# Substitutions in a nanobody against a Streptomycetaceae calcium binding protein

The target was a calcium binding protein from Streptomycetaceae: MRALGRAELEALIAEATVDAYGEDEELTGLFTMIEESLAVPFGTTVLGVEVIVRGVDLAQDGRIVALCSRGTARQRIGILELPMPTPAPDGVEWIEAYRHWSR

The starting nanobody was: EVQLVESGGGVVQPGGSLRLSCAASGFRFRLYAMSWVRQAPGKGPEWVSYISPFKGITRYADSVKGRFTISRDNSKNTLYLQMNSLRPEDTALYYCAKPKHPLRRFELGLSSQGTLVTVSS

A model of the two together, with the target as the first chain:
């Protein structure tokens, strides 16, 4: 995926945060866009291990996490720390918007 | 399927306290900012208080600042309003309000039956 420019990312953030009242609502807006738009399931490799991303969740500490599995094992990995496969799944632009917003 | 059920209202004397609860079901409560709204007899709805989904950022109408405290417990899907130093003008039907969508806080979707608070001598 090509890198999105600042203007493109800011437009995505604006869409995700329409009518948001403060940072907390902005976070739930960005999570909502990721959850609705990210094409799951998809596979990726984390430290040499192949995992399947089945979805996303908003953790109690306010981080957006990927719901990963390998066989019967389950693990939650921060979505900003998750390597994206090539080609990237549809909806990855919302992860990049979240990354930009979170700085 | 989406339900908001209020409880905790009653009759109290001026200066008294009440704690209202709003039990939520049928939606992912933790994603929504929530509000308390009240409606006094013969008047339109009045916004009372607001709480954000995660950090618990709160806002209050000037008429209740310092007397009311909104809180939430996302693990129990429950919203609370602690009302202290109650006055006769606080007499109203109190209900919790949920936006239609997390992104659309001004489009309040569901209001329920509410719980009646009467403050009188």
């Amino acid at each position: 995926m090509r890198a999105l420019g600042r203007a493109e990312l800011e437009a995505l953030i604006a869409e995700a945060t329409v009518d948001a009242y403060g940072e907390d609502e902005e976070l739930t807006g960005l999570f909502t866009m990721i959850e609705e738009s990210l094409a799951v399931p998809f596979g990726t490799t984390v430290l040499g291990v192949e995992v399947i991303v089945r979805g996303v969740d908003l953790a109690q500490d306010g981080r957006i996490v990927a719901l990963c599995s390998r066989g019967t094992a389950r693990q939650r990995i921060g979505i900003l720390e998750l390597p994206m496969p090539t080609p990237a799944p549809d909806g990855v632009e919302w992860i990049e918007a979240y990354r930009h917003w979170s700085r | 399927e989406v339900q908001l059920v209020e409880s905790g209202g009653g009759v109290v004397q001026p200066g008294g306290s009440l704690r209202l609860s709003c039990a939520a079901s049928g939606f992912r409560f933790r994603l929504y900012a929530m509000s308390w709204v009240r409606q006094a007899p013969g008047k339109g709805p009045e916004w009372v208080s607001y709480i954000s989904p995660f950090k618990g950022i709160t806002r209050y109408a000037d008429s209740v600042k310092g007397r009311f405290t909104i809180s939430r417990d996302n693990s129990k899907n429950t919203l609370y309003l602690q009302m202290n130093s109650l006055r006769p003008e606080d007499t109203a039907l109190y209900y919790c309000a949920k936006p239609k969508h997390p992104l659309r806080r001004f489009e309040l979707g569901l209001s329920s039956q509410g719980t009646l608070v009467t403050v009188s001598s």

All structures and effects on binding were predicted computationally rather than measured.

## Round 1: Pro53Arg

With Pro53Arg in the binder (numbered sequentially along each chain), binding was expected to decrease relative to the starting design, which remained the current lead. Pro53 had rested against target Asp24, Glu25 and Thr28, whereas the variant could not be placed reliably. Arginine was probably too long for a position so close to this helix.

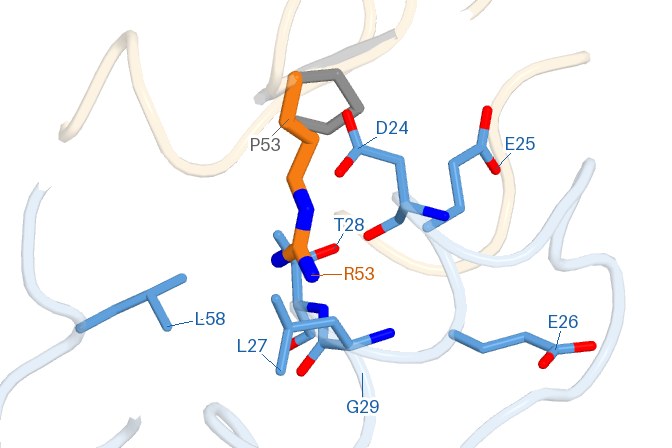
Pro53Arg laid onto the earlier pose, with the old side chain in gray, the new one in orange and target residues, including Asp24, Glu25 and Thr28, in blue. Each close-up shows one of several predicted models, with close polar atoms joined by dashes; the text counts only contacts that most of the models share.

## Round 2: Ser52Lys

The Ser52Lys substitution lowered the binder's predicted affinity and was dropped. Serine had hydrogen-bonded to target Asp24, and with lysine no dependable complex emerged. A positive charge might seem suited to an acidic neighbour, but the fit of a short hydroxyl side chain apparently mattered more.

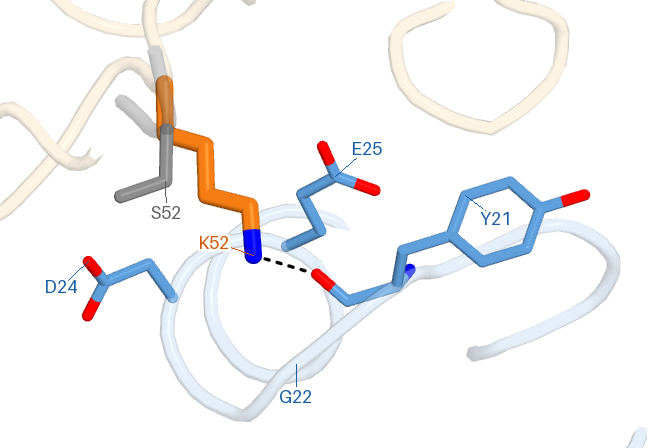
Ser52Lys beside target Tyr21, Asp24 and Glu25.

## Round 3: Phe54Ile

The binder bearing Phe54Ile was predicted to bind far better than the current lead and replaced it. Phenylalanine had lain against target Leu58, Gln60 and Gly62. Isoleucine instead leaned on target Asp24, preserving the backbone hydrogen bond to that residue. The contacts alone did not explain so large a gain, although a smaller side chain may have let the loop sit more comfortably.

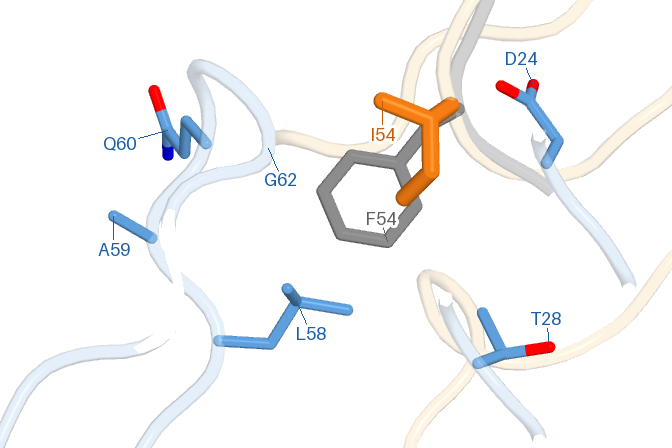
Phe54Ile among target Asp24, Leu58, Gln60 and Gly62.

## Round 4: Ser52Thr + Leu103Thr

Once Ser52Thr + Leu103Thr was introduced, binding was expected to fall sharply, and the current lead stood. Ser52 had bonded to target Asp24, and Leu103 had covered target Gly29 and Thr32; the variant's position was uncertain. Threonine may have crowded the first site or offered too little nonpolar surface at the second.

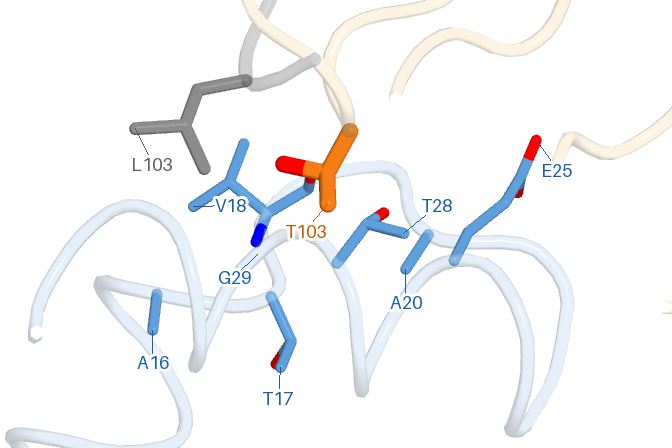
Leu103Thr near target Ala16, Thr28 and Gly29.

## Round 5: Ile54Phe + Leu103Ile

Ile54Phe + Leu103Ile greatly reduced modelled affinity and was set aside. Phe54 kept its backbone bond to target Asp24 but lay against target Gln60, Asp61 and Gly62. Ile103 retained target Gly29 and lost Thr32, while binder Arg105 lost its hydrogen bond to the target Val18 backbone. Round 3 suggested that phenylalanine contributed to the decline, leaving the cost of Ile103 unknown.

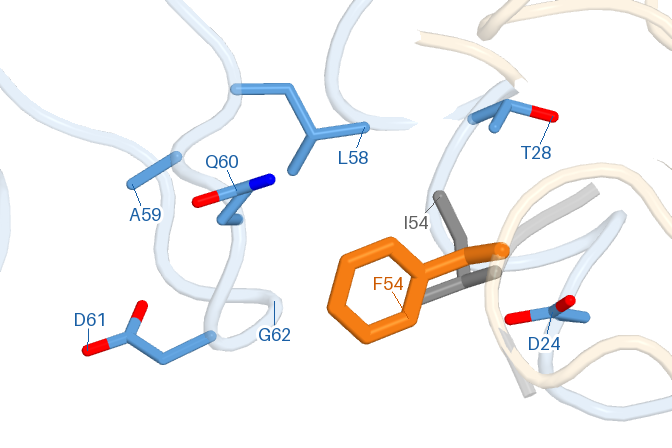
Ile54Phe near target Asp24, Gln60, Asp61 and Gly62.

## Round 6: Arg28Tyr + Lys55Arg

The binder carrying Arg28Tyr + Lys55Arg was predicted to bind far worse than the current lead. Arg28 and Lys55 had formed salt bridges with target Glu35 and Glu23, respectively. Tyrosine could not replace the first charge, and arginine changed the shape of the second, but without a trustworthy model neither could be singled out.

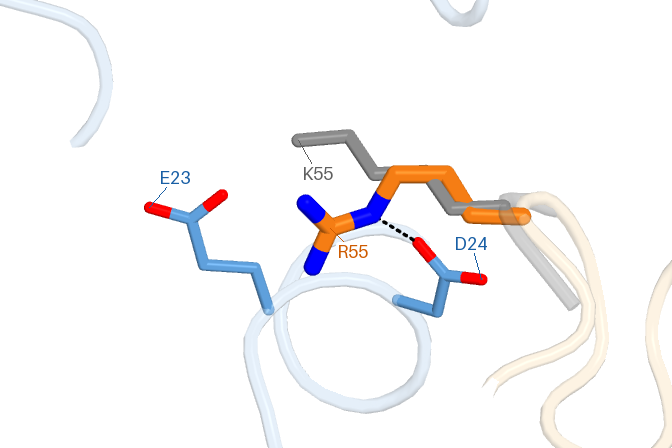
Lys55Arg beside target Glu23 and Asp24.

## Round 7: Lys55His + Phe106Thr

With Lys55His + Phe106Thr, binding was expected to increase, and both substitutions were carried forward. His55 gave up the salt bridge to target Glu23 but added a side-chain hydrogen bond to target Asp24 alongside the existing backbone bond. Thr106 touched target Asp19, as phenylalanine had. Closer engagement of Asp24 was a plausible cause, though neither substitution was tested alone.

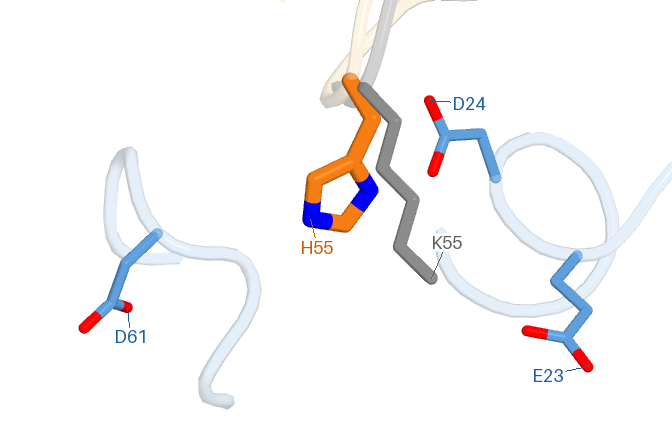
Lys55His with target Glu23, Asp24 and Asp61.

## Round 8: Ser52Arg

Ser52Arg decreased computed affinity steeply and was not kept. It removed the hydroxyl that bonded to target Asp24, and no credible binding arrangement was found. Together with the lysine result, this suggested that position 52 had no room for a long basic side chain.

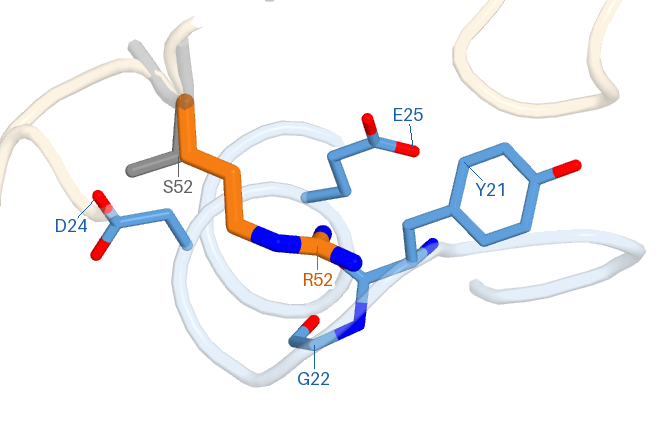
Ser52Arg laid onto the earlier pose, near target Tyr21, Asp24 and Glu25.

## Round 9: Ile54His + Arg59Trp

The Ile54His + Arg59Trp binder was predicted to hold the target far less well than the current lead. In that lead, Ile54 nestled among target Asp24, Leu27, Thr28 and Leu58, while Arg59 only grazed target Tyr21. The variant had no reliable placement. A polar ring probably suited the leucine-lined site poorly, although the bulky tryptophan may also have interfered.

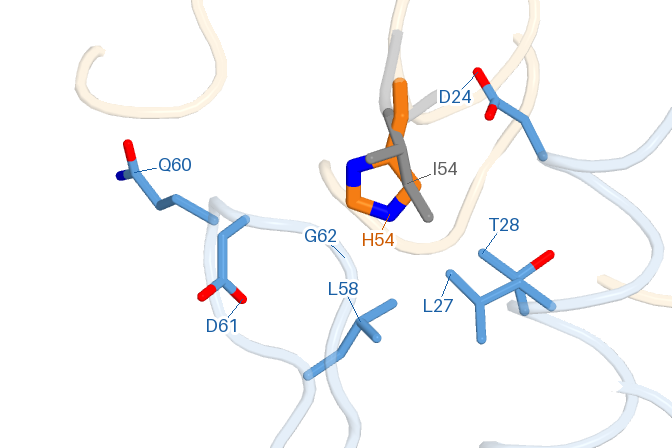
Ile54His among target Asp24, Leu27, Thr28 and Leu58.

## Round 10: Pro53His

With Pro53His, binding was expected to drop far below that of the current lead. Histidine gained hydrogen bonds to target Thr28 and the Asp24 backbone. However, binder Leu31 parted from target Phe31, and binder Ile54 from target Thr28. The larger ring appeared to form its polar bonds at the expense of more valuable packing nearby.

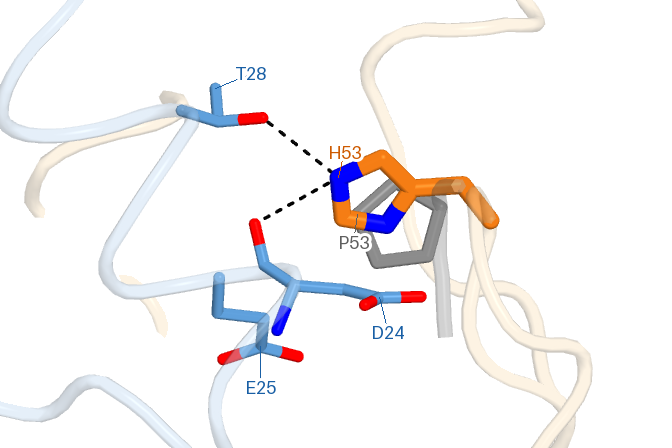
Pro53His against target Asp24, Glu25 and Thr28.

## Round 11: Leu31Arg + Gly56Arg

Leu31Arg + Gly56Arg severely weakened predicted affinity and was discarded. Leu31 had made hydrophobic contact with target Phe31 and Leu58, and Gly56 had brushed target Asp24. The variant complex was too uncertain to interpret. Either a charge on the nonpolar patch or added bulk at the glycine could have been responsible.

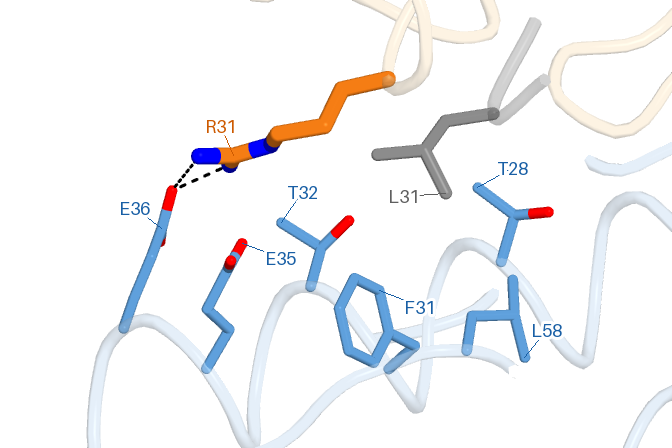
Leu31Arg near target Phe31, Glu35 and Leu58.

## Round 12: Arg28His + Tyr50Ile

The binder bearing Arg28His + Tyr50Ile was modelled as binding far worse than the current lead. His28 lost the salt bridge to target Glu35 and only skimmed target Phe31 and Asp57. Tyr50 had lain against target Tyr21 and hydrogen-bonded to Glu25, whereas Ile50 made no lasting contact. Binder Ile54 also lost target Thr28. Both replacements seemed to lack the reach and polar groups that these sites required.

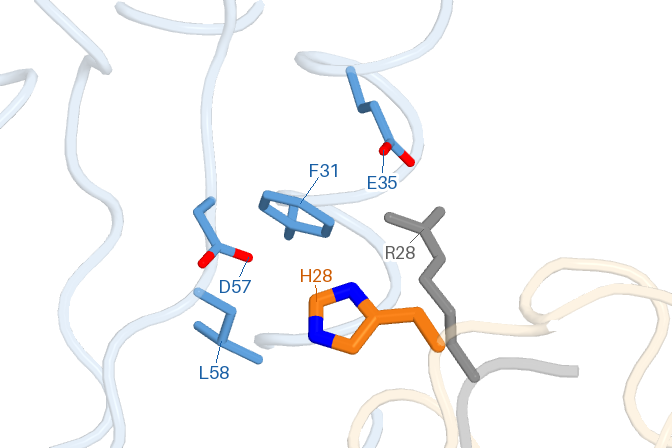
Arg28His with target Phe31, Glu35 and Asp57.

## Round 13: Arg30Lys + Pro102Ala

Once Arg30Lys + Pro102Ala was made, binding was expected to decrease, so the current lead stood. Lys30 preserved the salt bridge to target Asp57 and added a hydrogen bond to the target Leu58 backbone. Ala102, like proline, scarcely met target Thr32. These contacts did not account for the decline, which might have reflected a more flexible loop without proline.

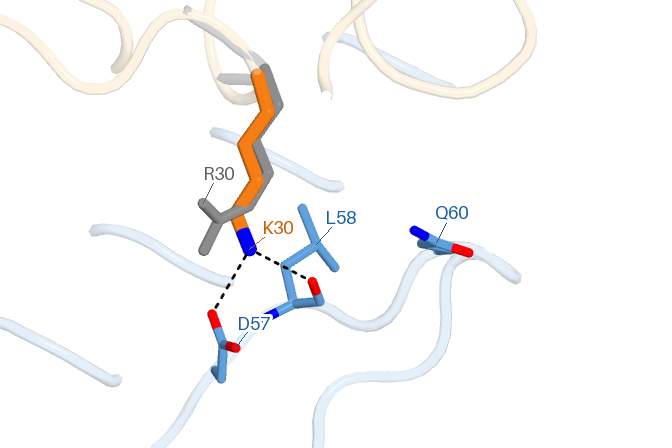
Arg30Lys beside target Asp57, Leu58 and Gln60.

## Round 14: His55Ile + Leu103Gly

His55Ile + Leu103Gly cut computed affinity sharply and was not retained. Ile55 lacked the side-chain hydrogen bond to target Asp24, and Gly103 made only glancing contacts where leucine had covered target Gly29 and Thr32. Binder Ile54 lost target Leu27, and binder Arg105 lost target Val18 and Ala20. New contacts from binder Leu31 to target Thr28 and binder Arg104 to target Ala16 evidently did not compensate.

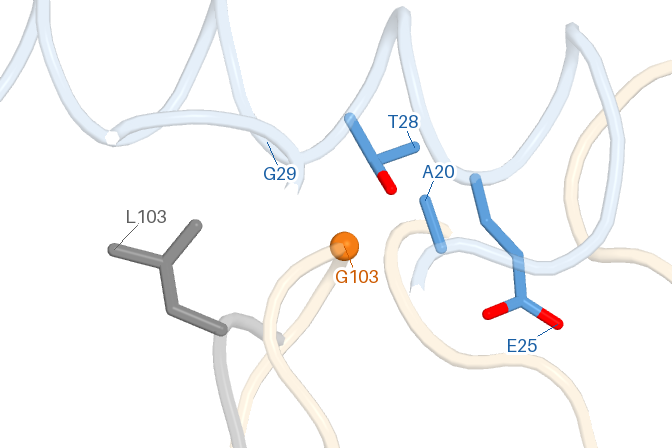
Leu103Gly, with the old binder laid onto the new pose, near target Ala20, Glu25, Thr28 and Gly29.

## Round 15: Arg30Tyr + Gly109Asp

The binder with Arg30Tyr + Gly109Asp was predicted to bind better and became the current lead. Tyr30 replaced the salt bridge to target Asp57 with a hydrogen bond, and binder Leu103 gained contact with target Met33. Position 109 had no persistent target contact before or after. A charge at position 30 thus seemed dispensable, but the gain could not be assigned to either substitution.

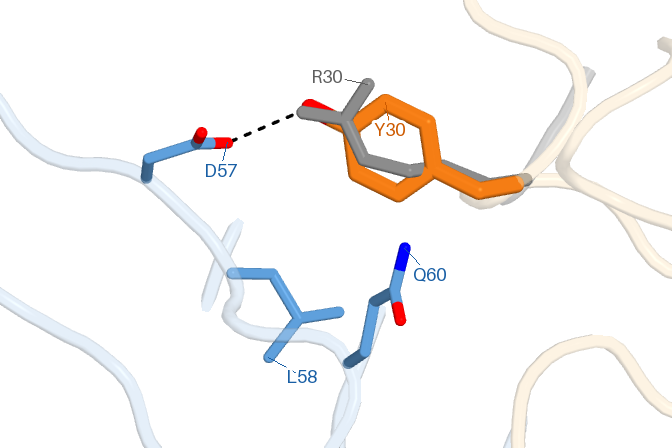
Arg30Tyr beside target Asp57, Leu58 and Gln60.

## Round 16: Ala33Arg + Pro53Asn

With Ala33Arg + Pro53Asn, binding was expected to decrease greatly relative to the current lead. Arg33 formed a salt bridge with target Glu25, which alanine had simply touched, and Asn53 exchanged proline's packing for a hydrogen bond to target Thr28. Although binder Ile54 and Arg105 gained contacts, binder Tyr50 lost its bond to Glu25, and both it and binder Arg59 left target Tyr21. Arginine may have displaced Tyr50 from their shared partner.

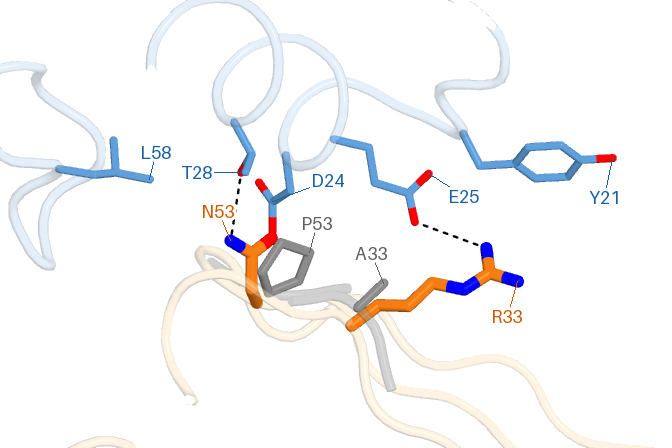
Ala33Arg + Pro53Asn near target Tyr21, Asp24, Glu25 and Thr28.

## Round 17: His55Lys + His101Tyr

His55Lys + His101Tyr lowered predicted affinity and was dropped. Lys55 regained the salt bridge to target Glu23 but lost the side-chain hydrogen bond to Asp24. Tyr101 did not maintain histidine's hydrogen bond to target Glu36. Binder Ile54 and Leu103 also lost target Leu27 and Met33, respectively, so the restored charge pair appeared insufficient to offset the losses.

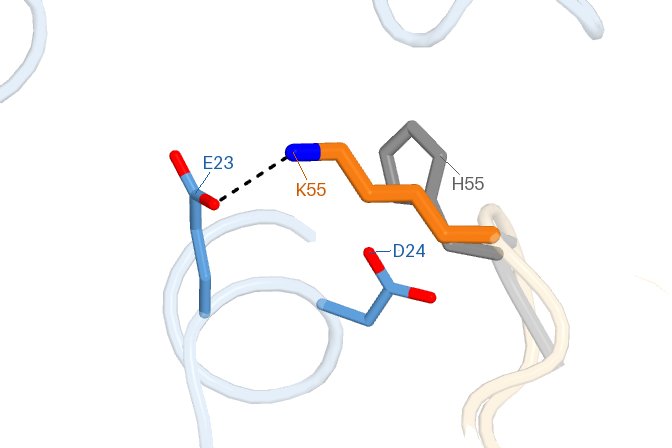
His55Lys beside target Glu23 and Asp24.

## Round 18: His101Gln

The binder bearing His101Gln was predicted to bind worse than the current lead. The hydrogen bond to target Glu36 disappeared, and glutamine found no stable partner. Since tyrosine had also failed to keep this bond, histidine's geometry probably mattered more than polarity alone.

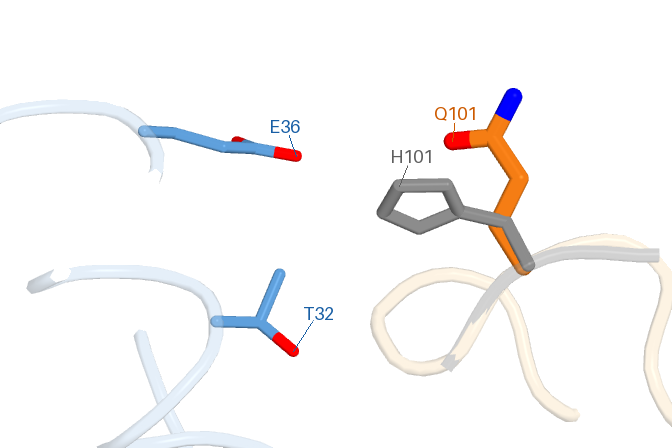
His101Gln near target Thr32 and Glu36.

## Round 19: Tyr30Arg + Leu103Gly

With Tyr30Arg + Leu103Gly, binding was expected to fall steeply, and the current lead stood. Arg30 formed a salt bridge with target Asp57 and bonded to the Leu58 backbone, while binder Leu31 gained a backbone bond to target Thr28. However, Gly103 gave up leucine's packing against target Gly29, Thr32 and Met33, and binder Arg105 and Thr106 lost target Ala20 and Asp19, respectively. The resemblance to round 14 pointed to the missing leucine, without isolating it.

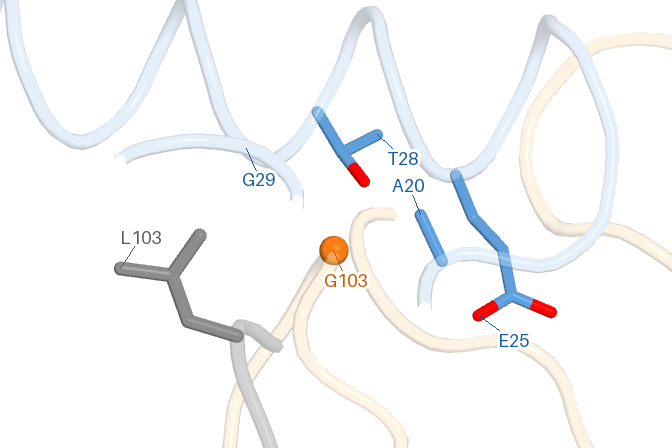
Leu103Gly, with the old binder laid onto the new pose, beside target Ala20, Glu25, Thr28 and Gly29.

## The highest-ranked design

The best design came from round 15 and carried Arg30Tyr + Phe54Ile + Lys55His + Phe106Thr + Gly109Asp. Its interface was modelled with confidence, and it was predicted to bind far better than the starting nanobody.

Its sequence was: EVQLVESGGGVVQPGGSLRLSCAASGFRFYLYAMSWVRQAPGKGPEWVSYISPIHGITRYADSVKGRFTISRDNSKNTLYLQMNSLRPEDTALYYCAKPKHPLRRTELDLSSQGTLVTVSS

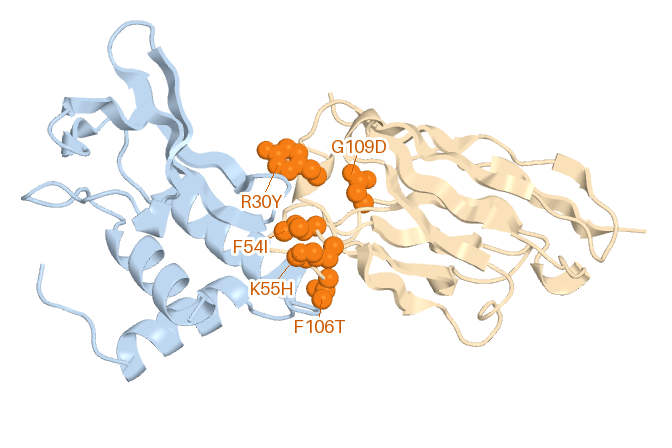
The whole final complex, with the target in pale blue, the binder in pale orange and side chains that differ from the start as orange spheres.

## What the predictions favored

The predictions favored a closely fitted binder loop against the helical surface around target Asp24 and Thr28. This meant a small hydroxyl side chain at position 52, proline at 53, aliphatic isoleucine at 54 and a hydrogen-bonding histidine at 55. Of the retained substitutions, only Phe54Ile showed its benefit in isolation.

Around that loop, the preferred designs placed hydrophobic Leu31 against target Phe31 and Leu58, and Leu103 against target Gly29, Thr32 and Met33. Acidic target residues were met by binder side chains of suitable reach: Glu35 by Arg28, Asp57 by Tyr30, Glu36 by His101, and Glu25 by Tyr50 and Arg105, with a small Ala33 alongside. Support for most of these preferences came from modelled contacts or paired substitutions and was therefore less direct.

Despite the acidic surface, the predictions disfavored long basic residues at binder positions 52 and 53. Variants that put a ring at 54 or shortened Leu103 also ranked lower. New hydrogen bonds and salt bridges generally did not improve predicted binding when the surrounding packing was lost.